# Design review: an antibody Fv against endodeoxyribonuclease RusA

Target, RusA from Cellulosilyticum (possibly a single domain of it): MAIRFTVPGEPKGKARPRVFNQGGKSHAMTPQDTLSYESLVKWVFTNTMEARKLQGEIEAKIVAMYPIPKAMTKKNRQLIDEGKLHPTKKPDLDNVAKIILDSLNKVAFDDDSQVTRLIVEKHFSDNPRVEVTLIERFEKK

Starting Fv, numbered sequentially along each chain: VH: EVQLQESGAELMKPGASVKISCKATGYTDENYFIEWIKQRPGHSLEWIGEIDVNLGDTYYNEKVKGKVTFTADASSNTAYMQLSSLTSEDSAVYYCARSEFSTLYWGQGTTLTVSS VL: DIELTQSPATLSVTPGDSVSLSCRASQSIFTNLHWYQQKSHESPRLLIKYANERASGIPSRFSGSGSGTDFTLSINSVETEDFGVYFCQQSFKLPLTFGGGTKLDIK

All structures and binding outcomes described here are computational predictions, and none has been measured.

## 1. Heavy F33W/D57F, light K93I

In the starting design, heavy Phe33 lies against target Ala2 and Arg4. Heavy Asp57 touches target Met1 and hydrogen-bonds to its backbone, and light Lys93 rests on target Asn47.

The calculation strongly disfavors this candidate, and the starting design remains the running best. No reliable binding geometry emerges, so contacts cannot show which mutation is responsible.

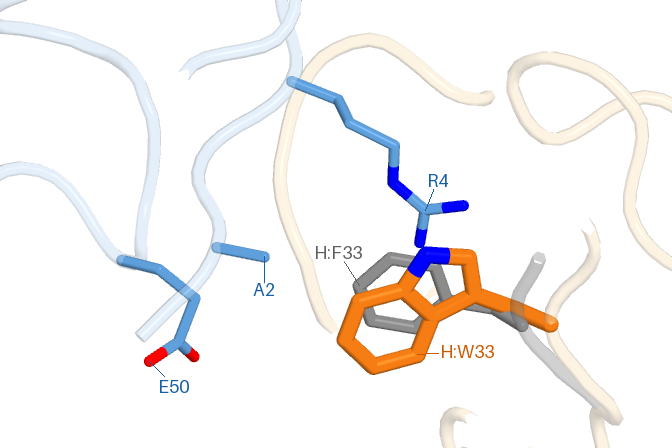
Heavy F33W beside target Ala2, Arg4 and Glu50, with the old side chain gray, the new one orange and the target's residues blue. Dashes in these pictures mark polar contacts in a single prediction; some don't hold up in repeat predictions, and the text doesn't count them.

## 2. Heavy L55E/S99F

Heavy Leu55 sits against target Met1, and heavy Ser99, in CDR-H3, hydrogen-bonds to target Arg4.

The pair is predicted to be highly deleterious and is dropped. The modelled complex is too uncertain to read. A phenylalanine side chain cannot replace serine's hydrogen bond, and glutamate is a poor partner for methionine, so either mutation could contribute.

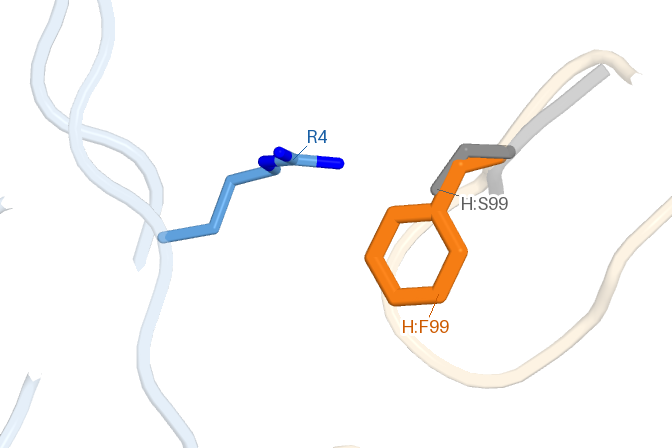
Heavy S99F near target Arg4, superimposed on the earlier design's pose.

## 3. Heavy N31D/L55D

Both original residues touch nonpolar side chains: heavy Asn31 meets target Ile135, and heavy Leu55 meets target Met1.

This candidate is heavily disfavored by the calculation and set aside. It has no dependable placement on the target, though the cost of stripping water from carboxylates beside hydrophobic residues is a plausible cause.

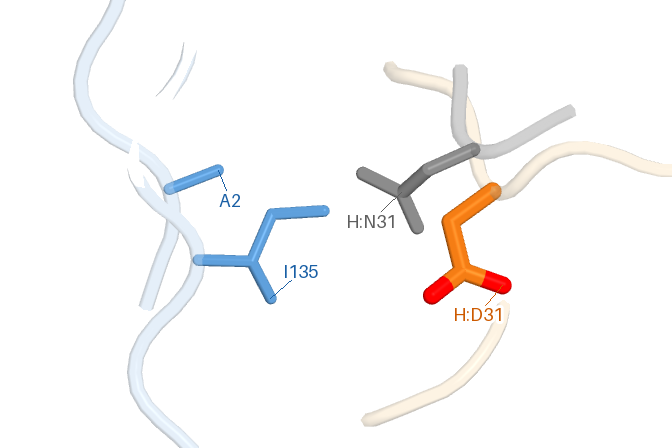
Heavy N31D overlaid on the earlier design's pose, with target Ala2 and Ile135.

## 4. Heavy E30D

Heavy Glu30, in CDR-H1, forms a salt bridge with target Lys61.

Shortening it is predicted to be neutral, and the running best is unchanged. Heavy Asp30 holds no lasting contact, while heavy Phe101 gains one with target Val132 and light Phe30 with target Leu40. Either the bridge is worth little or the added packing offsets its loss.

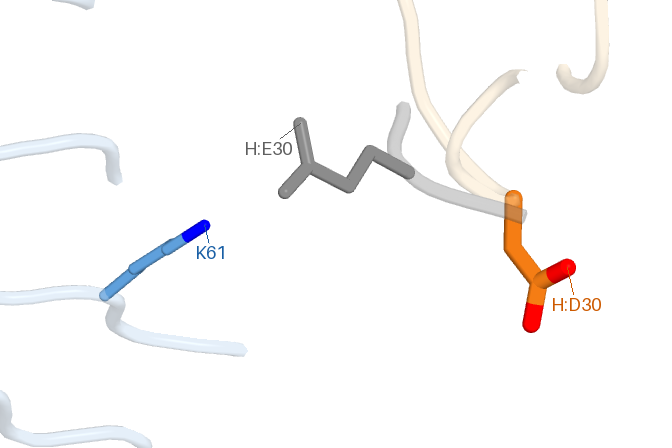
Heavy E30D and target Lys61.

## 5. Heavy S102T

Heavy Ser102, in CDR-H3, only grazes target Arg4.

The calculation favors threonine, and this candidate becomes the running best. Heavy Thr102 has no persistent target contact, but its neighbor, heavy Phe101, gains a backbone hydrogen bond to target Arg4 and packing against target Arg4 and Phe5. The effect looks indirect: a β-branched residue may steady the loop in a shape that fits the target's strand.

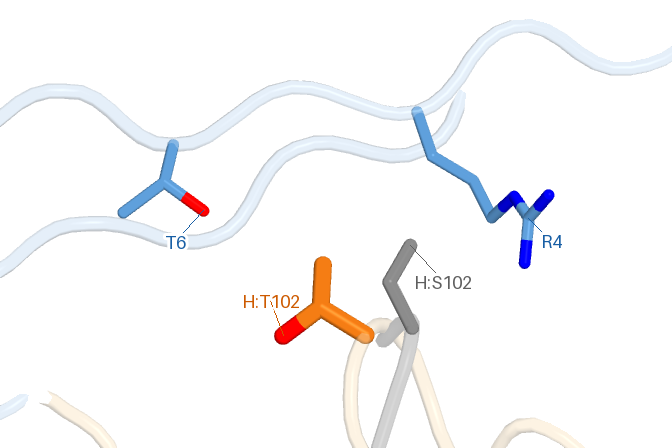
Heavy S102T with target Arg4 and Thr6.

## 6. Heavy N31F/F101W, light F92S

Heavy Asn31 touches target Ile135, and light Phe92 lies on target Trp43 and Thr48. Heavy Phe101, besides its backbone bond, nestles among target Arg4, Phe5, Glu131 and Val132.

The predicted effect is severely deleterious, and none of the mutations is kept. Without a trustworthy complex, one can only suspect that tryptophan is too bulky for its site or that serine leaves a gap beside target Trp43.

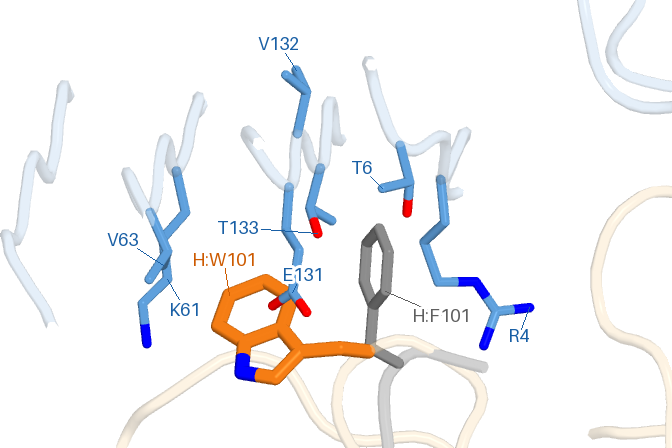
Heavy F101W among target residues including Arg4, Thr6, Glu131 and Val132.

## 7. Heavy D52Y/F101Y, light Y50G

Heavy Asp52 has no stable contact, and heavy Phe101 sits between target Arg4 and Glu131. Light Tyr50 covers target Thr6, Asn127 and Arg129, with a backbone hydrogen bond to that asparagine.

The calculation disfavors the set by a wide margin, so the running best stands. The Fv cannot be placed with confidence. Glycine removes a well-packed ring, a likely cost, although the new tyrosines may also crowd the interface.

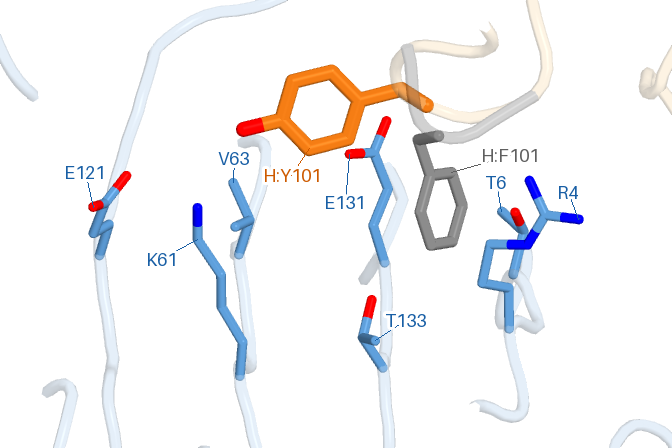
Heavy F101Y laid over the earlier design's pose, near target Arg4, Thr6, Glu131 and Thr133.

## 8. Heavy E50W/Y59K, light F92E

Heavy Glu50 makes a salt bridge with target Arg4, heavy Tyr59 leans on the target's own Glu50, and light Phe92 contacts target Trp43 and Thr48.

Together the mutations are predicted to be strongly deleterious, and they are discarded. No clear binding mode results. Losing an acidic partner of target Arg4 is a reasonable suspect, but that change is not tested alone.

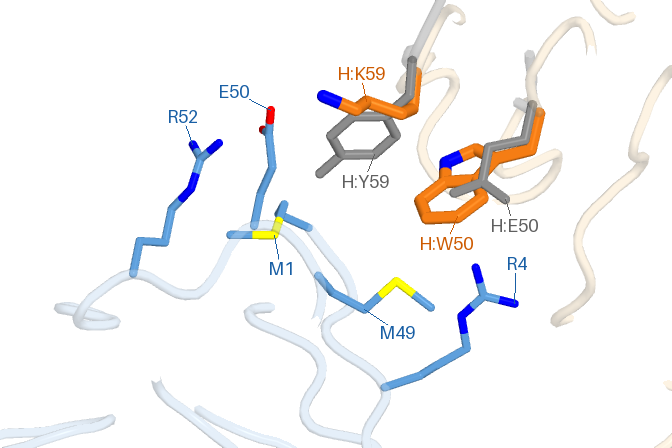
Heavy E50W/Y59K on the earlier design's pose, with target Met1, Arg4, Met49, Glu50 and Arg52.

## 9. Heavy D57S

In the running best, heavy Asp57 of CDR-H2 rests against target Met1.

Serine is predicted to be beneficial and joins heavy S102T in the running best. It only brushes target Met1, and heavy Tyr59 loses its contact with target Glu50. These losses do not explain the gain; perhaps it helps to remove a charge that has no salt-bridge partner.

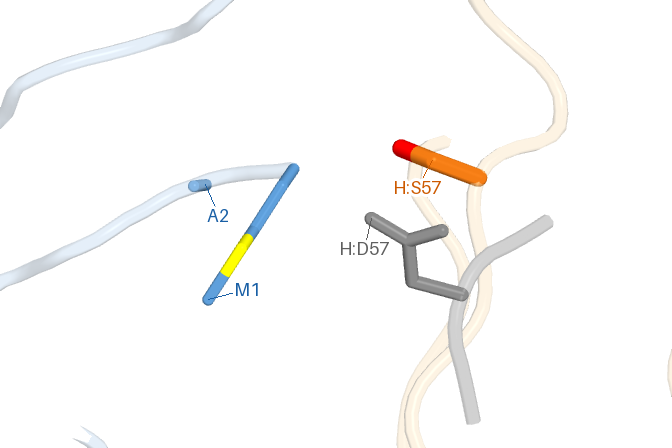
Heavy D57S beside target Met1 and Ala2.

## 10. Heavy N31V

Heavy Asn31, in CDR-H1, still lies against target Ile135.

Valine comes out neutral in the calculation and is not adopted. It reaches target Thr133 as well as Ile135, while heavy Glu30 now sits near the like-charged target Glu59. The extra packing and the repulsion may cancel.

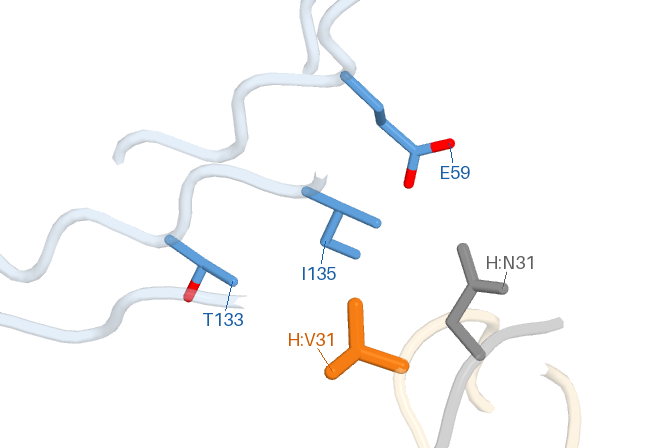
Heavy N31V with target Glu59, Thr133 and Ile135.

## 11. Heavy S99D

Heavy Ser99 now makes only glancing contact with target Arg4.

Aspartate is sharply disfavored by the calculation, so serine stays. Heavy Asp99 does form a salt bridge with target Arg4, but heavy Phe101 loses its backbone hydrogen bond to that residue. The arginine already has acidic partners, and burying another probably costs more than the new bridge returns.

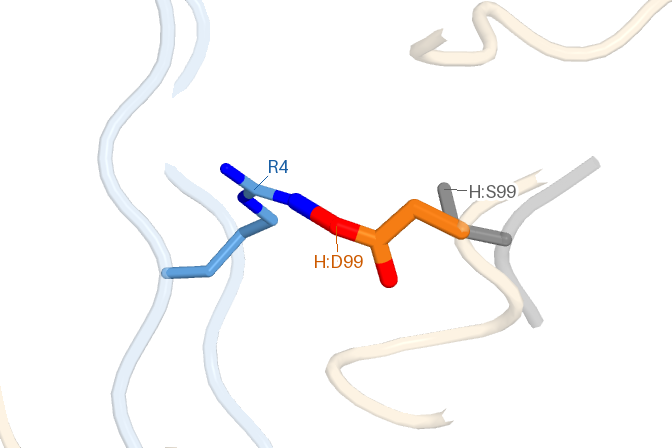
Heavy S99D and target Arg4.

## 12. Heavy Y32L/T102S, light F92R

Neither heavy Tyr32 nor heavy Thr102 touches the target consistently. Light Phe92 lies against target Trp43, Asn47 and Thr48.

A large deleterious effect is predicted, and the running best holds. The geometry is too doubtful to assign contacts. Undoing the favored heavy S102T probably contributes, but the three mutations cannot be separated here.

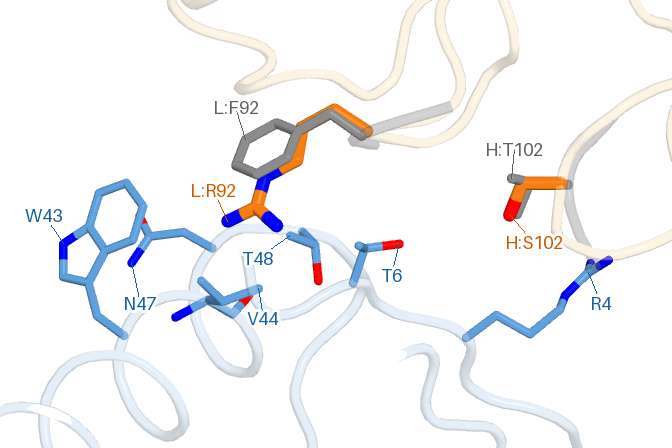
Light F92R and heavy T102S superimposed on the earlier design's pose, near target Arg4, Trp43, Asn47 and Thr48.

## 13. Heavy N31H/F101H

Heavy Asn31 contacts target Ile135. Heavy Phe101 fits against target Arg4, Phe5, Glu131 and Val132, with its backbone bonded to the arginine.

The calculation favors the two histidines, and both enter the running best. Heavy His31 keeps its packing and adds a hydrogen bond to target Arg137. Heavy His101 gives up the backbone bond to target Arg4, but retains the ring's neighbors and hydrogen-bonds to target Thr6, Thr133 and the backbone of target Phe5. Heavy Glu30 also approaches target Glu59. Rings that both pack and satisfy polar groups seem to suit these strands, though neither mutation can be credited alone.

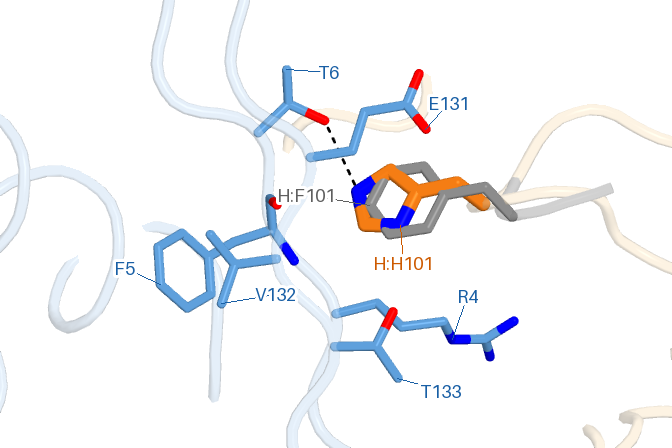
Heavy F101H among target Arg4, Phe5, Thr6, Glu131, Val132 and Thr133.

## 14. Heavy H31D/H101F

Heavy His31 engages target Ile135 and Arg137, while heavy His101 supplies hydrogen bonds to target Phe5, Thr6 and Thr133.

This candidate is predicted to be deleterious, so the histidines remain. Heavy Asp31 still touches target Ile135 and forms a salt bridge with target Arg137, but lies near target Glu59. Heavy Phe101 regains the backbone bond to target Arg4 while lacking histidine's side-chain bonds.

Elsewhere, heavy Glu30 parts from target Glu59 and loses a salt bridge with target Arg117, heavy Thr102 loses packing on target Arg4, and light Asn32 gains a hydrogen bond to target Thr6. The missing histidine bonds are a plausible cause among these many shifts.

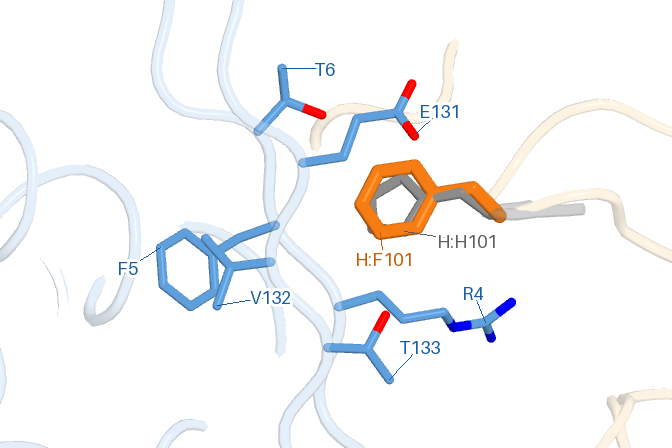
Heavy H101F with target Arg4, Phe5, Thr6, Glu131, Val132 and Thr133.

## 15. Heavy D52L, light F92R/L96Y

Heavy Asp52 just reaches target Ile135, light Phe92 rests on target Trp43 and Thr48, and light Leu96 has no regular contact.

The combination is predicted to be beneficial and becomes the running best. Heavy Leu52 packs against target Ile135, light Arg92 hydrogen-bonds to the backbone of target Asn47, and light Tyr96 skims target Arg4. Heavy Tyr59 gains contact with target Met49, the backbone of heavy His101 bonds to target Arg4, and light Leu94 forms a main-chain hydrogen bond with the backbone of target Thr48.

In exchange, heavy His101 loses its bond to target Thr133, heavy Thr102 its packing on target Arg4, and light Lys93 its packing on target Thr48. Nonpolar cover for target Ile135 and backbone bonding by CDR-L3 may both help. Light F92R also appears in candidate 12, so that result does not rule out arginine here.

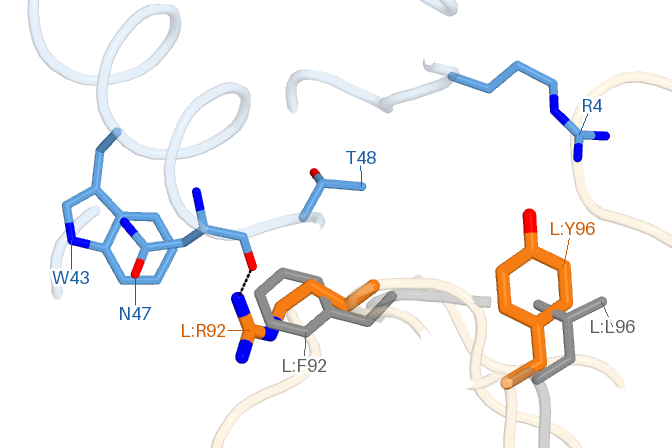
Light F92R/L96Y with target Arg4, Trp43, Asn47 and Thr48.

## What the predictions favor against RusA

Candidate 15 is the best overall, and the calculation strongly favors it over the start. It carries heavy N31H/D52L/D57S/F101H/S102T and light F92R/L96Y, and its interface is modelled with confidence.

Final Fv: VH: EVQLQESGAELMKPGASVKISCKATGYTDEHYFIEWIKQRPGHSLEWIGEILVNLGSTYYNEKVKGKVTFTADASSNTAYMQLSSLTSEDSAVYYCARSEHTTLYWGQGTTLTVSS VL: DIELTQSPATLSVTPGDSVSLSCRASQSIFTNLHWYQQKSHESPRLLIKYANERASGIPSRFSGSGSGTDFTLSINSVETEDFGVYFCQQSRKLPYTFGGGTKLDIK

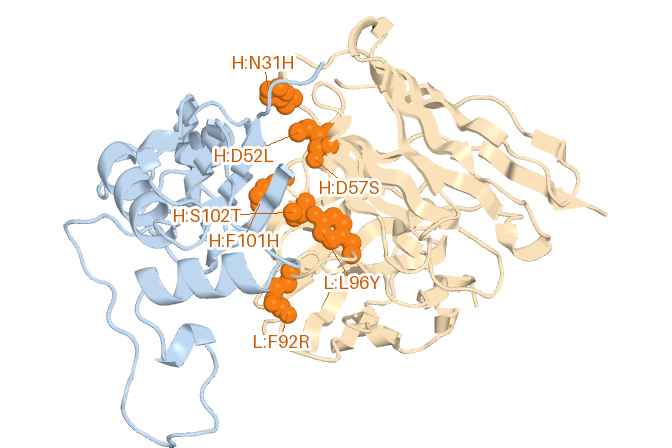
The whole final complex, with the target pale blue, the binder pale orange and side chains that differ from the start as orange spheres.

The predicted interface centers on target Arg4, held by salt bridges from heavy Glu35 and Glu50, the ring of heavy Phe33, and hydrogen bonds from heavy Ser99 and the backbone of heavy His101. The predictions favor serine at heavy 57 and 99 and threonine at heavy 102, each supported by a single mutation. With evidence only from combinations, they also favor compact polar rings at heavy 31 and 101, leucine at heavy 52 beside target Ile135, and arginine at light 92.

The light chain supplies aromatic packing, with Phe30 on target Pro8 and Trp43, and Tyr50 on target Thr6, Asn127 and Arg129. Light Glu53 pairs with target Arg129, while light Arg92 and Leu94 bond to the target backbone at Asn47 and Thr48.

The clearest thing to avoid is another acid at heavy 99, despite its salt bridge. More tentatively, since these come from grouped mutations, the predictions disfavor larger aromatics at heavy 33, 50, 99 and 101, acids at heavy 55, and removing the ring of light Tyr50.